The binder covers an exposed strand near the target's C-terminus, a hydrophobic patch beside it and a rim of polar and aromatic residues. The target is a peptidase S24/S26A/S26B/S26C domain-containing protein from Lacticaseibacillus sharpeae, and the binder is a 94-residue minibinder that pairs its fourth strand with that exposed strand. All structures and binding outcomes here are computed, and none has been tested by experiment.

Target sequence: MGKYAGDDDLFITNINGESMNRVIPNHSLVIIKHVDSFQDLYDGEIVIFSEDDESYSVKRFYNDKHMQIINFAPDSSDSSYHPINFRYEDMSDVKIIGRVVSALIEF

Starting binder: MSEVEKQLKEVRVGSREIELSERYNIVIHVDVLPSPSSGEPYYDINSMLYDKKKERIVAVFPAIVEEEEDILEALLEGLAVNEAIAEAIEAAEQ

Backbone model:
Amino acid sequence: MGKYAGDDDLFITNINGESMNRVIPNHSLVIIKHVDSFQDLYDGEIVIFSEDDESYSVKRFYNDKHMQIINFAPDSSDSSYHPINFRYEDMSDVKIIGRVVSALIEF
Amino acid sequence: MSEVEKQLKEVRVGSREIELSERYNIVIHVDVLPSPSSGEPYYDINSMLYDKKKERIVAVFPAIVEEEEDILEALLEGLAVNEAIAEAIEAAEQ
């Protein structure tokens, strides 16, 4: 990761929560690749995003181009986690940080 | 080409566990799923590093590909990343 000092596309953060616990357990360290636009993402990709600059969410990304709706869906054993939808016009309120490349579990 | 890489070429939809070394296995899950928003199929790939010394999964490399022919490239990337993680774990244990 740090061998290419000019590669600022990658960073590391912790997962806090159970919204993706079928893939990424709570407390995992994740490596995130920066994404400039939701238009660069594929359906099913695991993304980190923020609505309020104080908290971050991790969810699966889906883009319904016909309806122009972005859906952020959990992949969790805890059924209390629910999808979040945004119309394209509302995406200016959402900061997509990036997509998960890898997770290190329990460290 | 390594023996692990030869085994990766045979991976299809489903689950596979491949011995990487005396200490580690690679656990692979490949699912084909419809997009909830568009209905189009995609492949959800998880390549996981199983540490036999710790008796648990210690890393996961998730990947999405849209075409079956792209599965192998994702598996090879997952192998490379998980091998690097295994090396880092052993270095930290020194």

Each round mutates the reference, the best design so far. Target residues are labelled as such, and all other positions are the binder's.

Round 1 changes P to Y at position 36 and E to Q at position 66, loop sites resting on target Y62 and Y42, respectively. The pair is predicted to improve binding and becomes the reference. Q66 keeps its contact, while Y36 lies against target Y62 and D64 and hydrogen-bonds to target D43 and N71. This wider footprint may help, but neither mutation is tested alone.

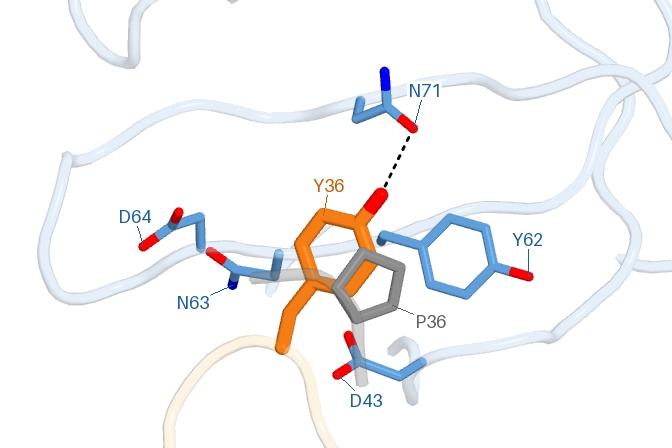
P to Y at position 36, with the old side chain gray, the new one orange and target D43, Y62, D64 and N71 blue. Throughout, dashed lines are the polar contacts of just the one model drawn; a bond that most other predictions lack is treated as absent in the text.

Round 2 changes A to L at position 92, a second-helix site with no stable target contact. Predicted binding is essentially unchanged, and the reference stays. L92 reaches target F107, apparently to little benefit.

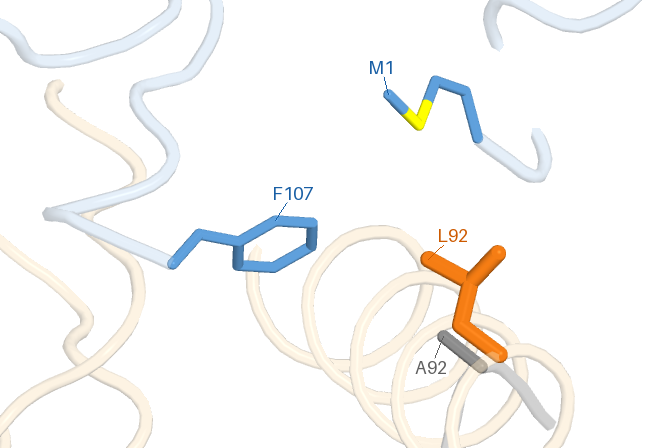
A to L at position 92, with target M1 and F107.

Round 3 combines Y to P at position 36, I to T at 57 and E to D at 77. Y36 sits on target Y62 and D64, I57 grazes target I105, and helical E77 has no steady partner. The model finds binding about as likely, so nothing is kept. P36 touches only target Y62, while D77 forms a salt bridge with target K3, so losses and gains may cancel.

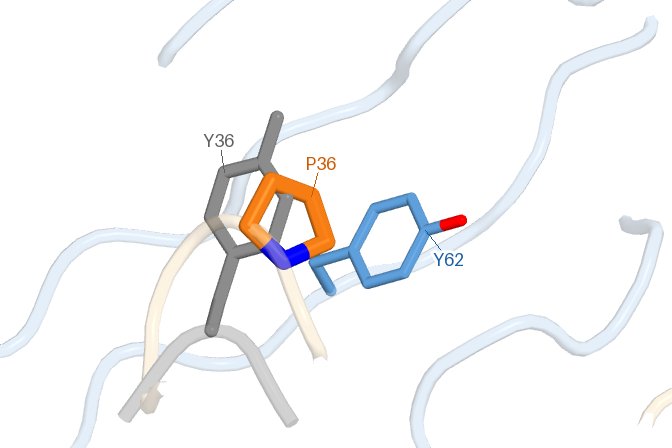
Y to P at position 36, with target Y62.

Round 4 alters the third strand with D to L at position 44 and N to D at 46. D44 forms a salt bridge with target R60, and N46 brushes target V23. The variant is far less likely to bind, by the model, which cannot place it reliably. Losing the charge pair and putting a carboxylate near a hydrophobic residue are both plausible causes.

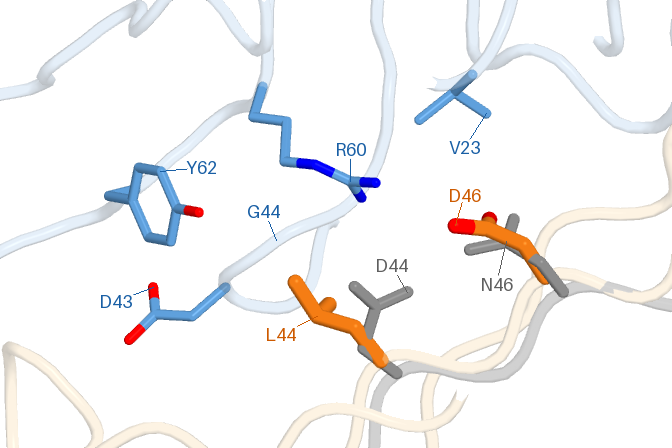
D to L at position 44 and N to D at 46, with target V23 and R60.

Round 5 introduces S to K at position 35, Y to E at 36 and Q to R at 66. S35 lightly touches target D43, Y36 spans target D43, Y62, D64 and N71, and Q66 meets target Y42. These mutations are predicted to impair binding severely. K35 and E36 hold no lasting contacts, and R66 only skims target D43. The acidic target D43 and D64 may repel E36.

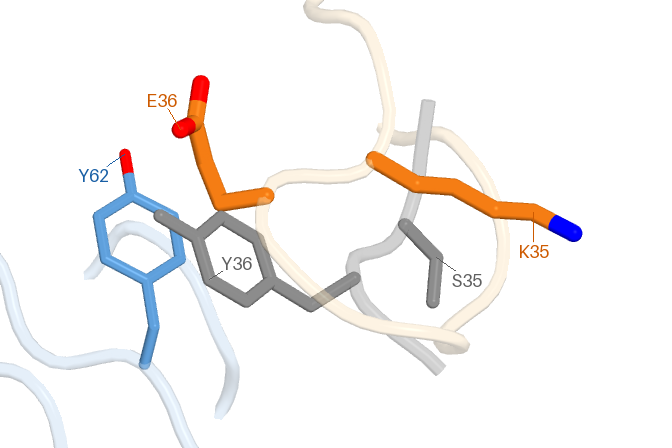
Y to E at position 36 and S to K at 35, with target Y62.

Round 6 revisits the same two loop contacts with Y to K at position 36 and Q to R at 66, adding L to P at 72, which lacks a target partner. Binding becomes less likely, by the model. K36 retains most of tyrosine's partners, though not target D64, and R66 still meets target Y42. Proline may destabilize the second helix, a cost the contacts would not reveal.

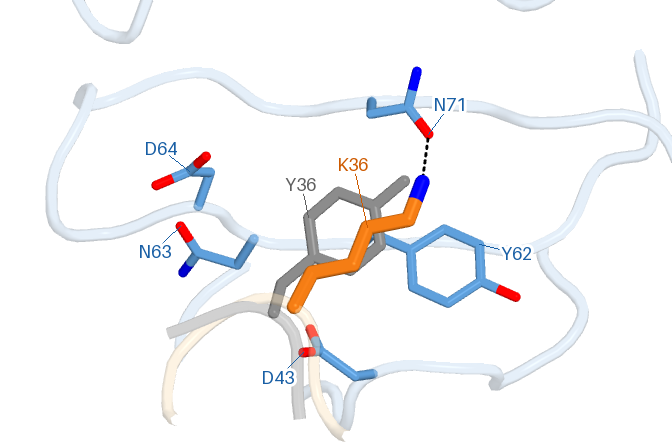
Y to K at position 36, with target D43, Y62, D64 and N71.

Round 7 changes V to Y at position 60 and F to H at 61, pairing-strand residues lying against target A103 and V101, respectively. The prediction is impaired binding. Y60 reaches target V23, I24 and I46, but H61 scarcely meets target V101, and the bridge from D44 to target R60 disappears. These losses may outweigh the added packing.

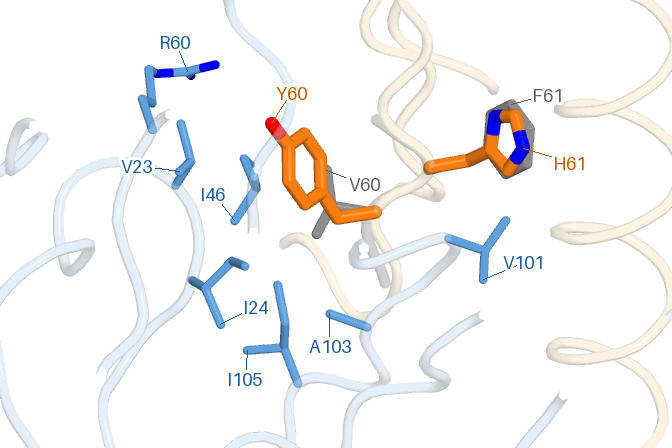
V to Y at position 60 and F to H at 61, with target V23, I46, R60, V101 and A103.

Round 8 changes P to V at position 62, where the same strand contacts target I46 and V101. This mutation is predicted to improve binding and is carried forward. V62 adds contact with target V100 and a backbone hydrogen bond to target V101. Valine has the amide hydrogen that proline lacks, which probably lets the strand pairing extend.

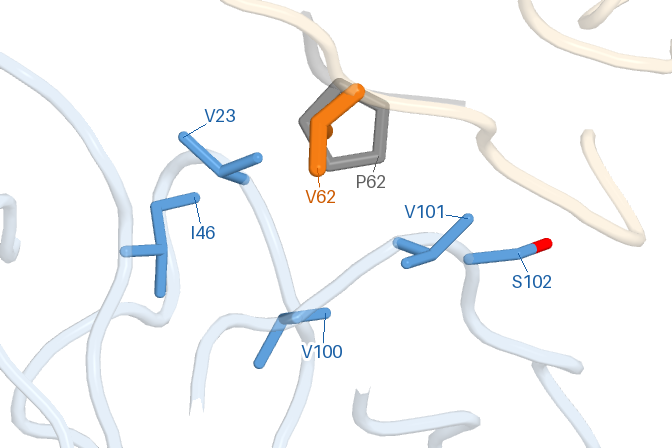
P to V at position 62, with target I46, V100 and V101.

Round 9 combines R to T at position 56, V to K at 62 and I to M at 64. R56 bonds to the backbone of target I105, V62 sits on target I46, V100 and V101, and I64 covers target G44 and E45. By the model, binding is much less likely, and no dependable complex emerges. Burying lysine in the hydrophobic patch is a likely cost, though the other mutations may contribute.

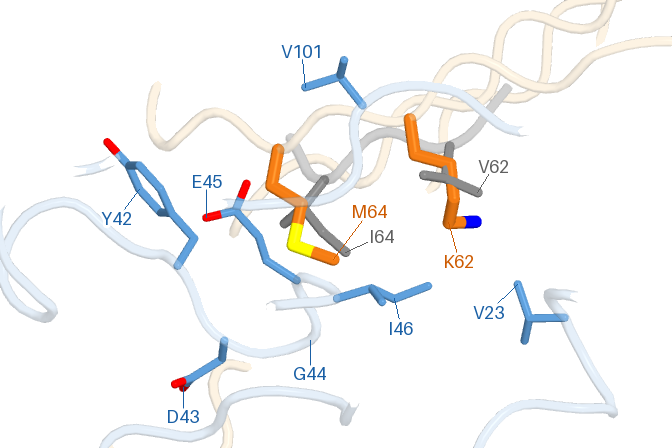
V to K at position 62 and I to M at 64, with target G44, E45, I46 and V101.

Round 10 makes Y to P at position 36, E to D at 77 and A to L at 88. Y36 contacts target D43 and Y62 through D64, while the two helix residues lack steady partners. The set is predicted to improve binding and becomes the reference. P36 keeps target Y62, D77 pairs with target K3, L88 grazes target F107, and I85 settles against target L104. Two of these mutations appeared without net gain in round 3, so L88 or the different background may matter.

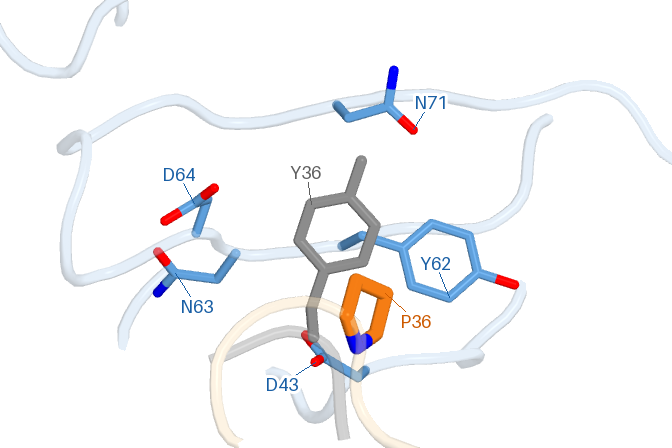
Y to P at position 36, with target D43, Y62, N63 and D64.

Round 11 introduces R to K at position 56, A to L at 59 and L to Y at 88. R56 bonds to the backbone of target I105 and E106 and pairs with the latter's charge. A59 brushes target A103 and I105, as L88 does target F107. The model rates this variant less likely to bind. L59 meets target L104, Y88 loses contact, and K56 keeps only the salt bridge, suggesting a role for arginine's extra hydrogen bonds.

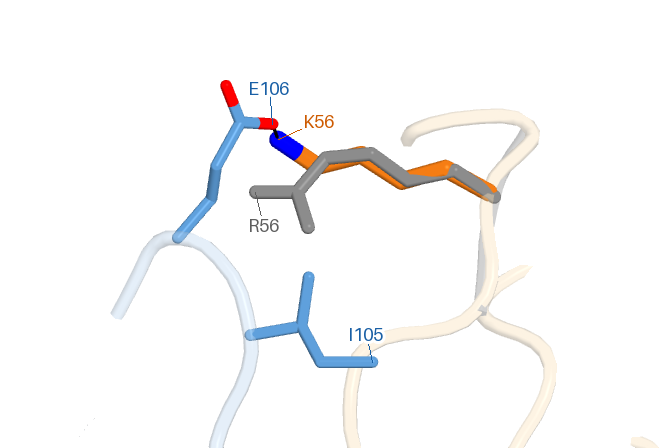
R to K at position 56, with target I105 and E106.

Round 12 tests V to Y at position 60 alone, where valine rests on target A103 and its backbone bonds to target S102 and A103. The mutation is predicted to impair binding greatly. The backbone bonds persist, but Y60 leans on target I105, V62 leaves target I46, and R56 loses its salt bridge. As in round 7, the large ring seems to disturb other contacts.

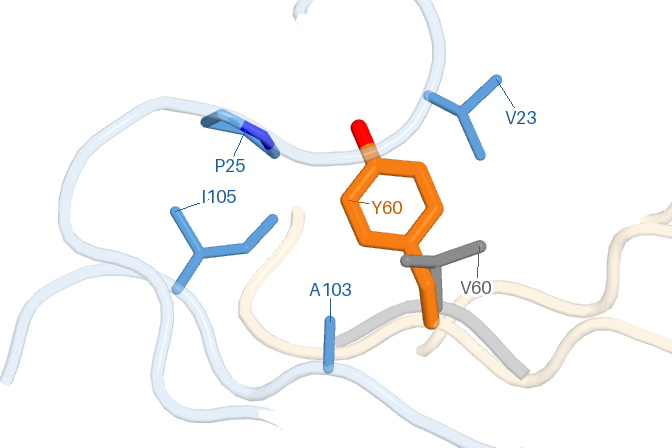
V to Y at position 60, with target V23, A103 and I105.

Round 13 changes Q to K at position 66, against target Y42. Predicted binding holds about level, and the reference is retained. K66 touches the same ring, suggesting that either long side chain serves.

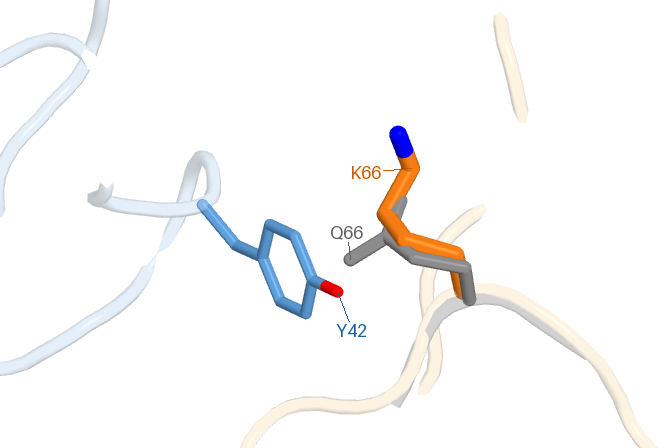
Q to K at position 66, with target Y42.

Round 14 pairs I to S at position 64, over target G44 and E45, with V to F at 81, a helix site on target M1. Together they are predicted to impair binding. S64 hydrogen-bonds to the backbone of target G44 and E45, and F81 adds target I31 and S102. The new bonds may not repay the loss of isoleucine's nonpolar bulk, or phenylalanine may shift the fit.

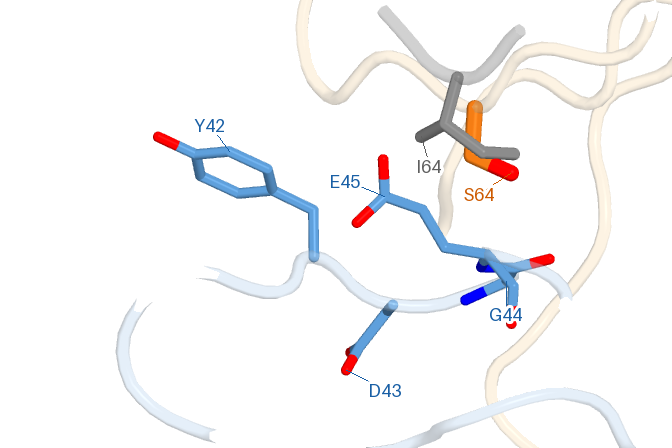
I to S at position 64, with target G44 and E45.

Round 15 makes D to E at position 44, R to E at 56 and V to I at 62. D44 and R56 form salt bridges with target R60 and E106, respectively, and V62 occupies the hydrophobic patch. The result is less likely to bind, by the model. E44 preserves its bridge and I62 its backbone bond, but E56 lies near target E106, making charge repulsion the most evident explanation.

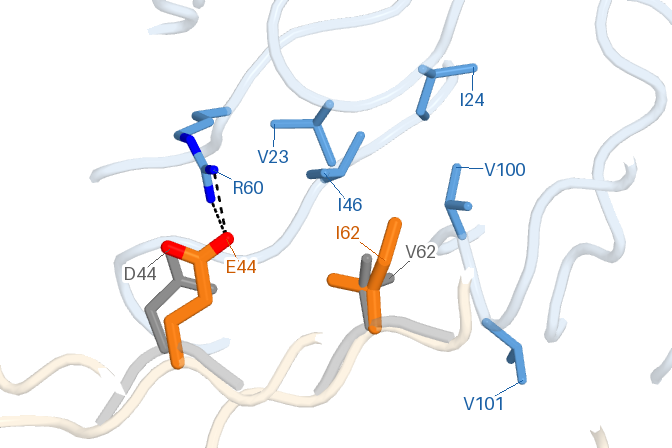
V to I at position 62 and D to E at 44, with target I46, R60 and V101.

Round 16 isolates A to L at position 59, which lightly touches target A103 and I105. It is predicted to impair binding. L59 gains target L104, but V60 loses its bond to target S102, and the helix loses contacts with target M1 and F107. Leucine may act as a wedge, which could also contribute in round 11.

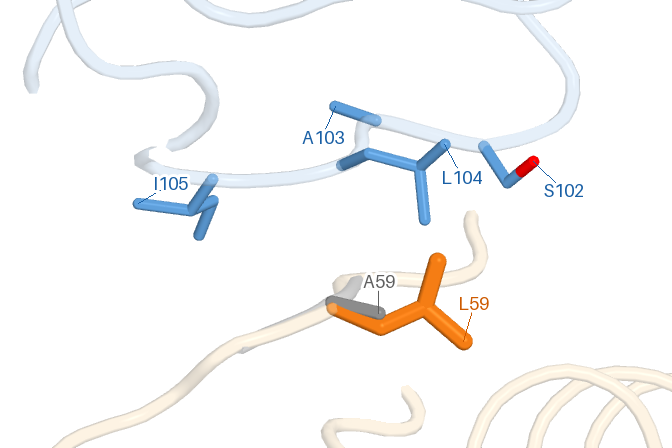
A to L at position 59, with target S102, A103, L104 and I105.

The best design comes from round 10 and is far more likely to bind than the start, by the model. It carries V62, Q66, D77 and L88, with position 36 back at proline.

Final binder: MSEVEKQLKEVRVGSREIELSERYNIVIHVDVLPSPSSGEPYYDINSMLYDKKKERIVAVFVAIVQEEEDILEALLDGLAVNEAIAELIEAAEQ

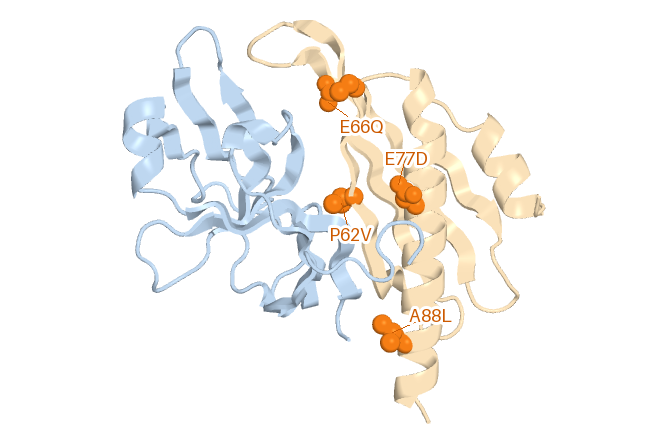
The final complex, with the target pale blue, the binder pale orange and side chains that differ from the start as orange spheres.

The predictions favor a binder strand whose backbone pairs with target I105, A103 and V101 through positions 58, 60 and 62. The clearest single gain is valine at 62, which offers both an amide hydrogen and a compact nonpolar side chain. Around this strand, the favored design matches charges, with D44 facing target R60, R56 facing target E106 and D77 facing target K3. It also keeps hydrophobic residues at 61 and 64 and along the helix face over target M1, L104 and F107, although these charge and packing preferences rest on combined mutations. Position 36 accepts proline or tyrosine, and 66 glutamine or lysine. The predictions disfavor added bulk at 59 and 60 and, less certainly, a charge at 62, an acid at 36 or 56, loss of the acid at 44 and proline within the second helix.